# Fitting a nanobody to a YbjN domain

Oily side chains favor burial, while charged ones need water or a polar partner. A binder must accommodate both on this largely helical patch of a YbjN domain-containing protein from a Planctomycetota bacterium.

Target: MDIDTLINDLAREREWNLLYLRDEDSYRITMRTPGDRFQDVYVSFRQDDEGSWVASIWSVVSDADDFDFSDPRELLRFNWRNIYGSLALRGEQVVLLQNQFAEEANWNEVGRAIHSIGLNADSMEKGIYGDRDEN

Starting nanobody: QVQLVESGGGLVQAGGSLRLSCGASGTISINSVMGWYRQASGKQRELVASILDNVLTFYADSVKGRFTISRDNAKNTVYLQMNSLKPEDTAVYYCKANFFDGANHEEYWGQGTQVTVSS

Predicted complex (target, then binder):
């Protein structure tokens, strides 16, 4: 599977801006979201021990320092109910994260996942801060 | 459609407390961020506090330590407890809902409730 070709084709078809981040070995996708906003979505690919490709797809929702994490059980219950990804910590950031198998046969579904993660992270961010696009 | 109705506003002396409620009708409850905004006469509307589901809260610097947002999903209601009120807190307070469940990314606003803090 030629991931570089597939993700460049996907970005072109969906009119997303695509940048490869060499130091992180990841792709940054910038998409337009409702309200004249933009959202970055990050994607990395790795093979598991059986040679299957896995895509890790994430987008930033907030700075971790902005939240009070007083009851982690409520966070786990939220992740159970949420359809598009789960909240996770990545360094100092709260991200919406999804991991899934990536194959040529399901590549359109990878594109749907990237789009859904971006839209939902943007909506969460907009609701939380009420101000413009923090990420 | 979602309708948001605020209550609990009124006149209070500085140093006092008020509790605002925002009841929602329709299909609001799950996958949404609820927030309280305020607009003082002649000023732009500003965010006061927000809560993602009932797990993550954010506060404007001007109200941290004095205001507390909370949410009761069973009652489809969000609250703003306002303590140590100052004349500068005088404004119309609005409830807002932002959805993030799949294709529904709509925003809904309440009609507002007046809070007046006298010296």
């Amino acid at each position: 599977m030629d991931i570089d070709t597939l993700i460049n084709d996907l970005a072109r078809e969906r009119e997303w801006n695509l940048l490869y981040l060499r130091d992180e070995d990841s792709y940054r996708i910038t998409m337009r979201t409702p309200g004249d906003r933009f959202q970055d979505v990050y994607v990395s690919f790795r093979q598991d021990d059986e040679g299957s490709w896995v895509a890790s797809i994430w987008s930033v929702v907030s700075d971790a320092d902005d939240f009070d994490f007083s009851d982690p059980r409520e966070l786990l219950r939220f992740n159970w109910r949420n359809i598009y990804g789960s909240l996770a910590l990545r360094g100092e950031q709260v991200v919406l994260l999804q991991n899934q198998f990536a194959e040529e046969a399901n590549w359109n579904e990878v594109g749907r996942a990237i789009h859904s993660i971006g839209l939902n992270a943007d909506s969460m961010e907009k609701g939380i801060y009420g101000d413009r696009d923090e990420n | 459609q979602v309708q948001l109705v605020e209550s609990g506003g009124g006149l209070v002396q500085a140093g006092g407390s008020l509790r605002l409620s925002c009841g929602a009708s329709g299909t609001i409850s799950i996958n949404s961020v609820m927030g309280w905004y305020r607009q003082a006469s002649g000023k732009q509307r500003e965010l006061v506090a927000s809560i993602l589901d009932n797990v993550l809260t954010f506060y404007a610097d001007s109200v941290k330590g004095r205001f507390t947002i909370s949410r009761d999903n069973a009652k489809n209601t969000v609250y703003l407890q306002m303590n140590s009120l100052k004349p500068e807190d005088t404004a119309v307070y609005y409830c807002k809902a932002n959805f993030f469940d799949g294709a529904n990314h709509e925003e809904y606003w309440g009609q507002g409730t007046q809070v007046t803090v006298s010296s």

Every structure and binding outcome here is a computer prediction, with nothing measured. Numbering runs sequentially along each chain, without an antibody scheme. Each step alters the parent, the best design so far.

## 1. What do two aromatics do in CDR2?

The substitutions are L52→F and L56→W. Binder L52 grazes target F78, L87, M124 and I128, while L56 rests against target F67 and F69. The variant is predicted to bind far worse. No reliable pose emerges, though crowding by the larger rings is plausible.

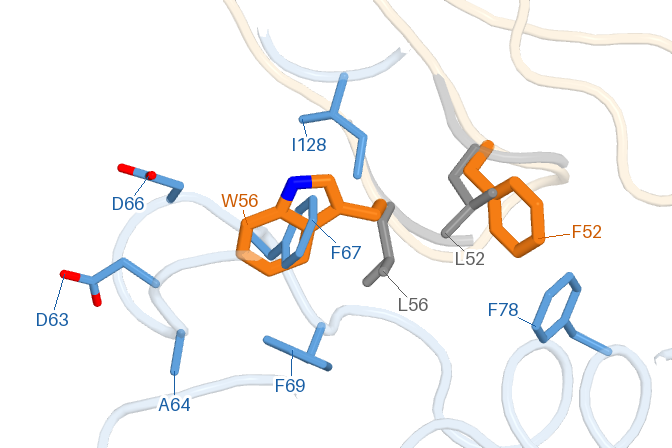
L52→F and L56→W overlaid on the parent's pose near target F67, F69 and F78, with old side chains gray, new ones orange and target residues blue. Throughout, dashed lines are the polar contacts of just the one model drawn; a bond that most other predictions lack is treated as absent in the text.

## 2. What if the aromatic rings are redistributed?

L56→W now comes with F58→V and E107→W. Besides L56's contacts, the parent has F58 against target D66, I128 and Y129, and E107 salt-bridged to target K126. This is expected to reduce affinity sharply. The pose is uncertain, but valine offers less surface and tryptophan cannot form a salt bridge.

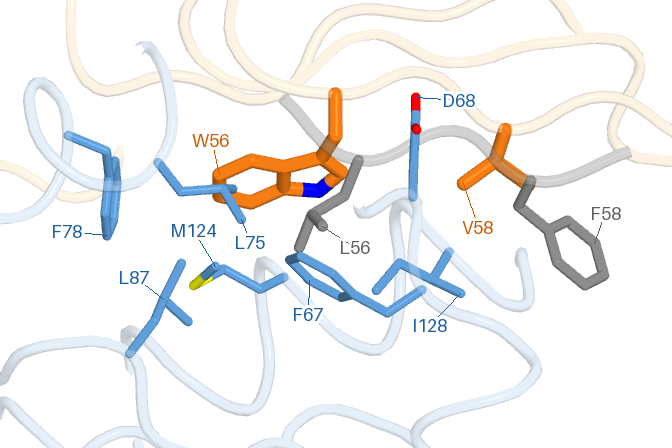
L56→W and F58→V, with target F67, F78 and I128.

## 3. How do an isomer and two polar replacements fare?

This step combines L56→I, beside target F67 and F69, with F99→S and E107→Q. Binder F99 only brushes target S123, and E107 pairs with target K126. Predicted binding is much worse, and the model cannot place the binder. Losing E107's charge again may contribute, but no variant isolates it.

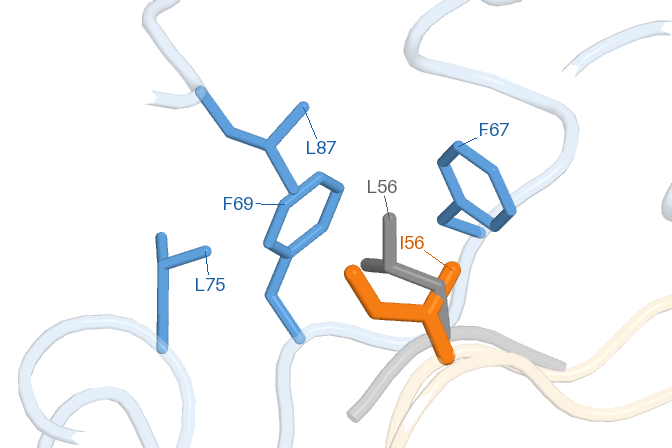
L56→I overlaid on the parent's pose near target F67 and F69.

## 4. What happens when all three loops change?

The substitutions are I30→V, F58→H and H105→W. Binder I30 has no stable contact, F58 touches target D66, I128 and Y129, and H105 touches target L119 and N120 while hydrogen-bonding to S123.

The trio is expected to enhance affinity and becomes the parent. W105 spreads across target P34, R37, L119, D122, S123 and K126, hydrogen-bonding to D122. V30 reaches target R81, and H58 keeps I128 and Y129. The broad indole probably helps, though credit is shared.

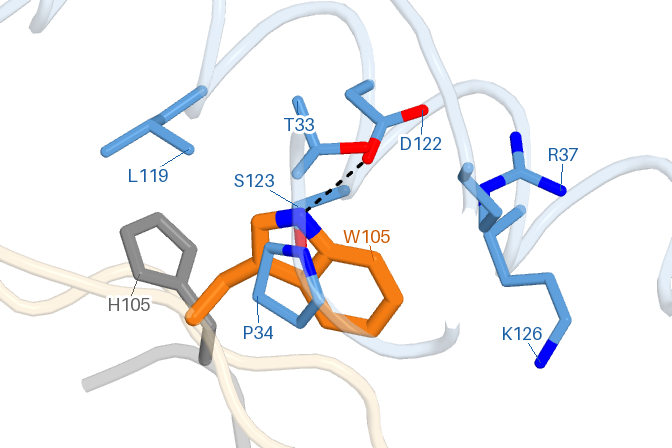
H105→W among target P34, R37, L119, D122, S123 and K126.

## 5. Is there room for more bulk?

Here N54→L, L56→Y and G102→A arrive together. Binder N54 skims target E74, L56 now contacts target D66, F67 and I128, and G102 lightly meets target Y84 and S116. A large drop in affinity is predicted, with no dependable pose. Another ring at 56 could be hard to accommodate.

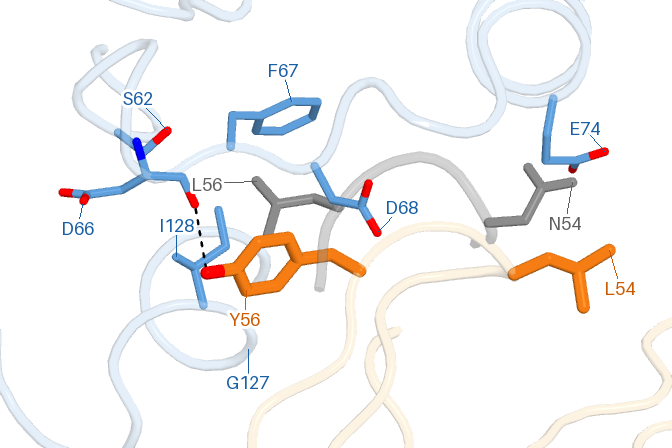
N54→L and L56→Y, with target D66, F67 and E74.

## 6. Can a ring move from CDR3 to CDR1?

N31→Y replaces a residue touching target F78, and F100→L one that covers target Y84, S116, L119 and N120. The pair is predicted to bind much worse.

Y31 meets target N82, N120 and M124 and hydrogen-bonds to Y84's backbone. But L100 keeps only L119 and N120, and binder W105 loses its bond to target D122. The new contacts apparently cannot offset the disruption along CDR3.

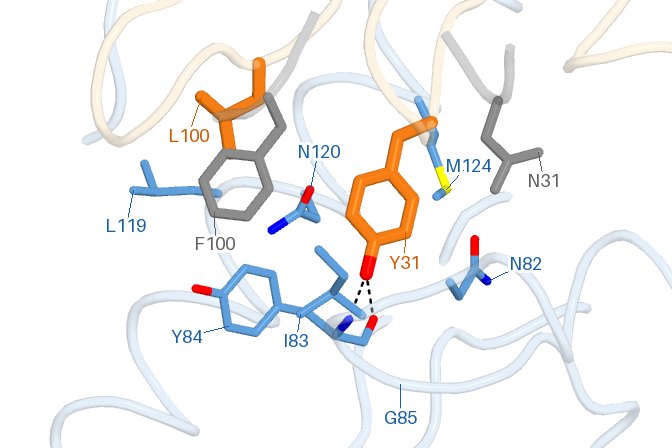
N31→Y and F100→L near target N82, Y84, L119 and N120.

## 7. Can the valines grow?

This step makes V33→R, V55→F and N104→H. Binder V33 lies against target M124, G127 and I128, and N104 grazes target P34 and L119. V55 contacts target F67, E74 and L75 and shares a backbone hydrogen bond with D68.

Expected affinity falls steeply, and no convincing pose results. Arginine may bring too much length and charge to a nonpolar patch.

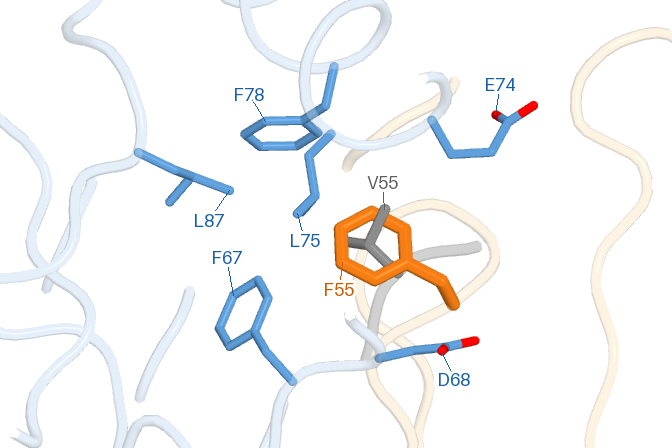
V55→F overlaid on the parent's pose near target F67, E74 and L75.

## 8. How do branched aliphatic side chains fit?

N31→I, beside target F78, joins V55→I, at the contact with target F67 and D68, and F100→L, over target Y84 and S116. The result is predicted to bind far worse.

I31 adds target N82, but L100 again loses Y84 and S116. I55 touches target E74, L75 and F78, without F67 or the D68 bond. Even one extra carbon may shift CDR2.

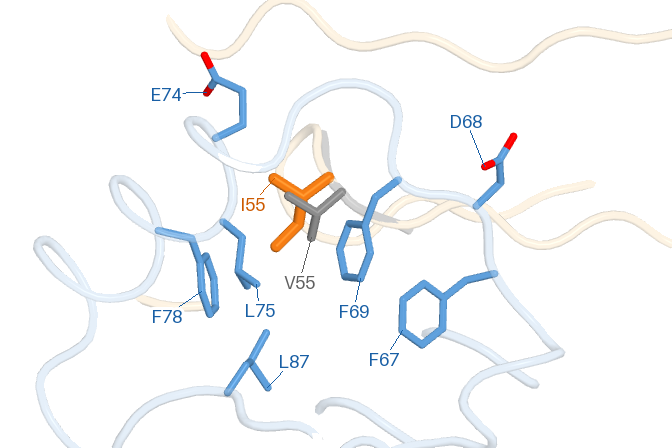
V55→I, with target F67, D68, E74, L75 and F78.

## 9. What does reshuffling polar residues do?

The substitutions are N31→S, T57→R and N98→T. Binder N31 touches target F78, T57 skims target D66, and N98 contacts target G127 while hydrogen-bonding to S123's backbone.

This set is expected to enhance affinity and is carried forward. S31 has no stable contact, R57 merely brushes target D66 and D68, and T98 rests on target S123. Binder A103's backbone gains a hydrogen bond to target H115. These contacts do not clearly explain the gain.

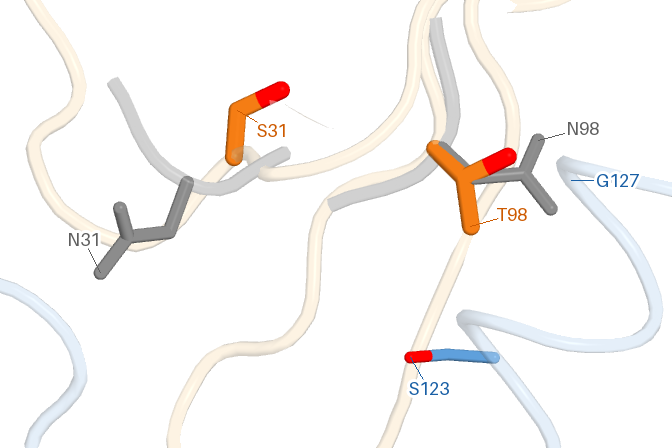
N31→S and N98→T with target S123 and G127, the previous binder overlaid on the new pose.

## 10. Do lysine and tyrosine suit this surface?

This step tries S32→K, D53→Y and F100→Y. Binder S32 grazes target F78, while D53 touches F78 and salt-bridges to target R81, close to the like-charged E74. F100 covers target Y84, S116, L119 and N120.

Predicted binding is much worse, leaving the pose unresolved. Giving up the salt bridge is one possible cause.

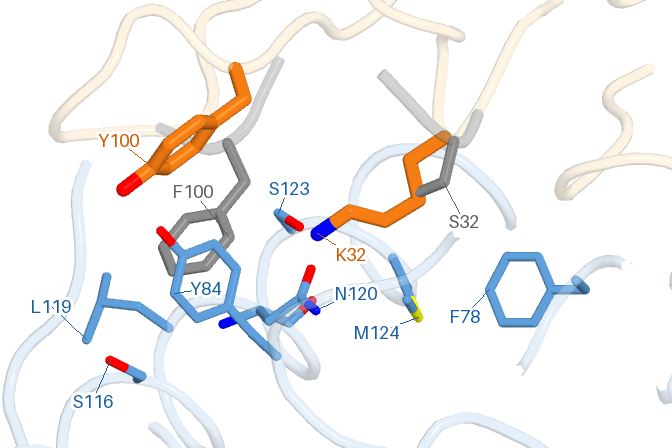
S32→K and F100→Y overlaid on the parent's pose near target F78, Y84 and N120.

## 11. What if histidine returns to 105?

W105→H accompanies V55→I and T98→D. Binder W105 spans six target residues including D122, V55 engages target F67 and D68, and T98 touches target S123. The combination is expected to reduce affinity.

H105 retains only target S123 and K126, D98 contacts target G127, and I55 again loses F67 and the D68 bond. Both the smaller ring and the altered CDR2 fit may matter.

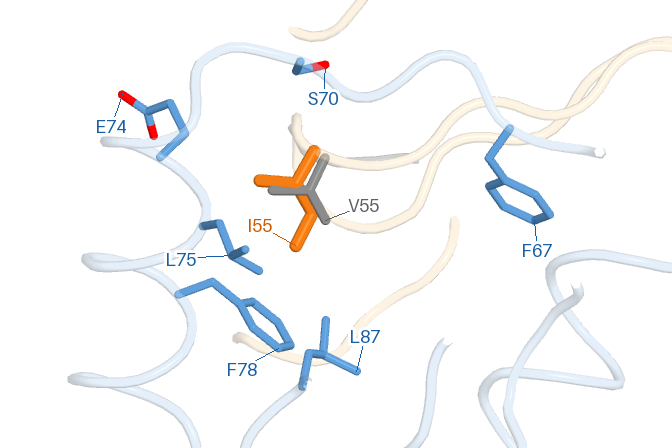
V55→I, with target F67, E74, L75 and F78.

## 12. Can the loops be stiffened?

V55→P alters the residue backbone-bonded to target D68, and G102→A a glycine barely reaching target Y84 and S116. The variant is predicted to bind far worse, with no trustworthy pose. Proline lacks a backbone NH and alanine permits fewer conformations than glycine, so either could disturb its loop.

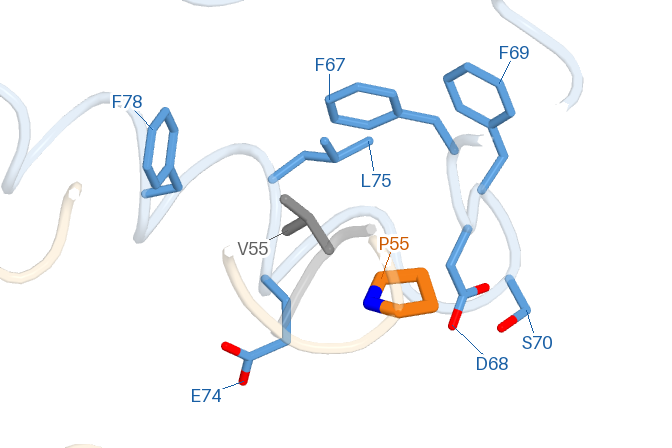
V55→P overlaid on the parent's pose near target F67, D68 and L75.

## 13. How do longer side chains fare around I128?

S50→R and H58→M come with S32→G. Binder S50 touches target I128 and hydrogen-bonds to its backbone, H58 contacts target I128 and Y129, and S32 skims target F78.

The expected loss of affinity is large. The pose is unsettled, but arginine seems unlikely to reproduce serine's short reach to the backbone.

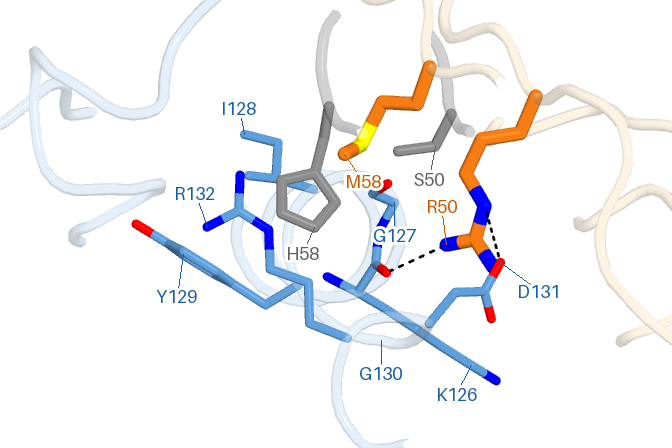
S50→R and H58→M beside target I128 and Y129.

## 14. How does proline pair with leucine?

V55→P, beside target F67 and D68, now joins F100→L, over target Y84, S116, L119 and N120. These are predicted to bind much worse, and placement is unreliable. Each may undermine a different part of the interface, although neither is tested alone.

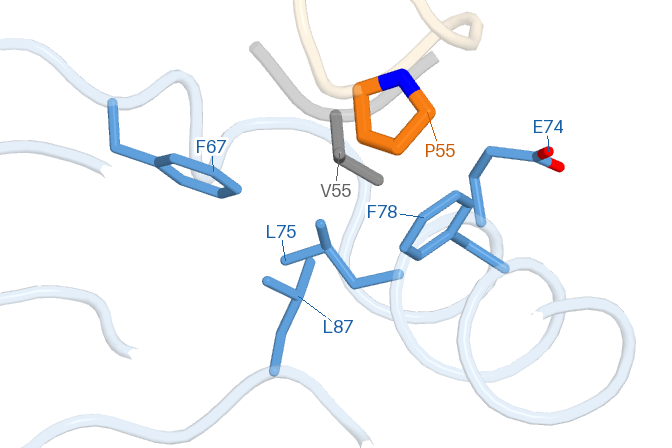
V55→P, with target F67, E74, L75 and F78.

## 15. What does trimming two hydrophobic residues do?

L56→A shortens a residue touching target D66, F67 and I128, while F99→I replaces one without a stable contact. The variant is predicted to bind better and becomes the parent.

A56 keeps only target F67, and I99 still lacks a steady partner. However, binder R57 gains a backbone-to-backbone hydrogen bond with target D66, S31 bonds to target N120, and V30 reaches target F78. A smaller residue at 56 may let CDR2 settle closer, though I99 could also contribute.

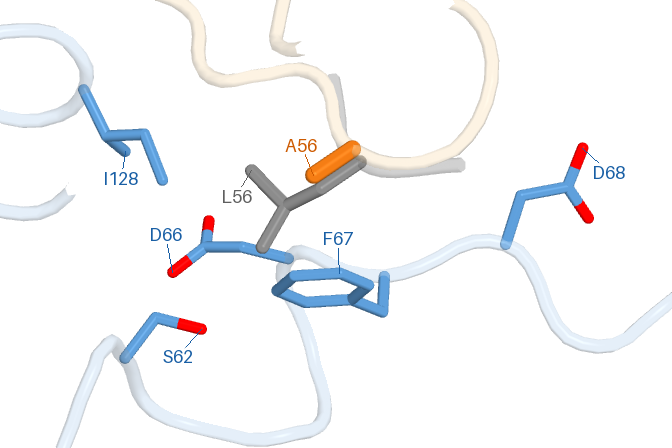
L56→A near target D66, F67 and I128.

## 16. What about glycine at 31 and histidine at 52?

S31→G removes the hydroxyl from a residue hydrogen-bonded to target N120. L52→H changes one nestled against target F67, F78 and M124. Together they are expected to reduce affinity greatly, and no firm pose emerges. A polar ring probably suits those oily neighbors poorly.

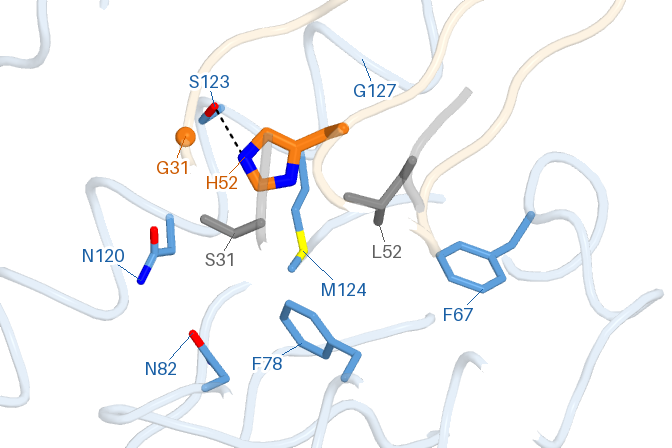
S31→G and L52→H, with target F67, F78, N120 and M124.

## What this target wants from a binder

The best design comes from step 15 and carries the substitutions of steps 4, 9 and 15. It is predicted to bind far better than the start, with a confidently modelled interface.

Final nanobody: QVQLVESGGGLVQAGGSLRLSCGASGTISVSSVMGWYRQASGKQRELVASILDNVARHYADSVKGRFTISRDNAKNTVYLQMNSLKPEDTAVYYCKATIFDGANWEEYWGQGTQVTVSS

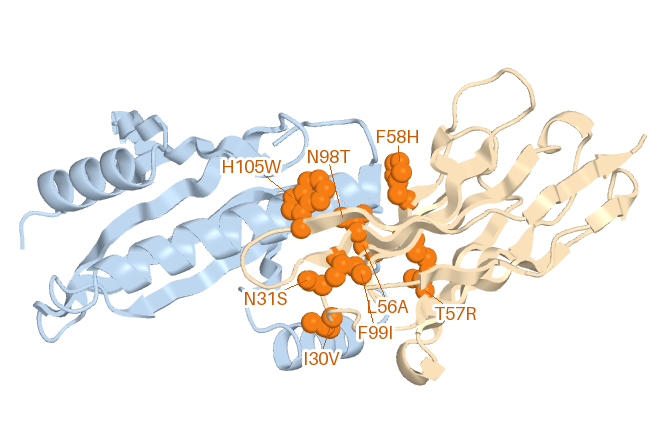
The final complex, with the target pale blue, the binder pale orange and side chains that differ from the start as orange spheres.

The predictions favor compact nonpolar binder residues at 30, 33, 52, 55 and 56, against the target patch formed by F67, L75, F78, M124 and I128. Broad aromatics fit in CDR3, with F100 over target Y84 and L119, and W105 reaching from target P34 to K126.

The favored design also keeps short hydrogen-bonding side chains at binder S31 and S50, H58 against target D66 and Y129, and salt bridges from binder D53 and E107 to target R81 and K126. Binder V55 and R57 bond through their backbones to target D68 and D66.

Because substitutions always come in groups, individual preferences remain inferences. Still, the predictions argue against rings at 52 or 56, replacing V55 or F100, arginine at 33 or 50, and giving up either salt bridge.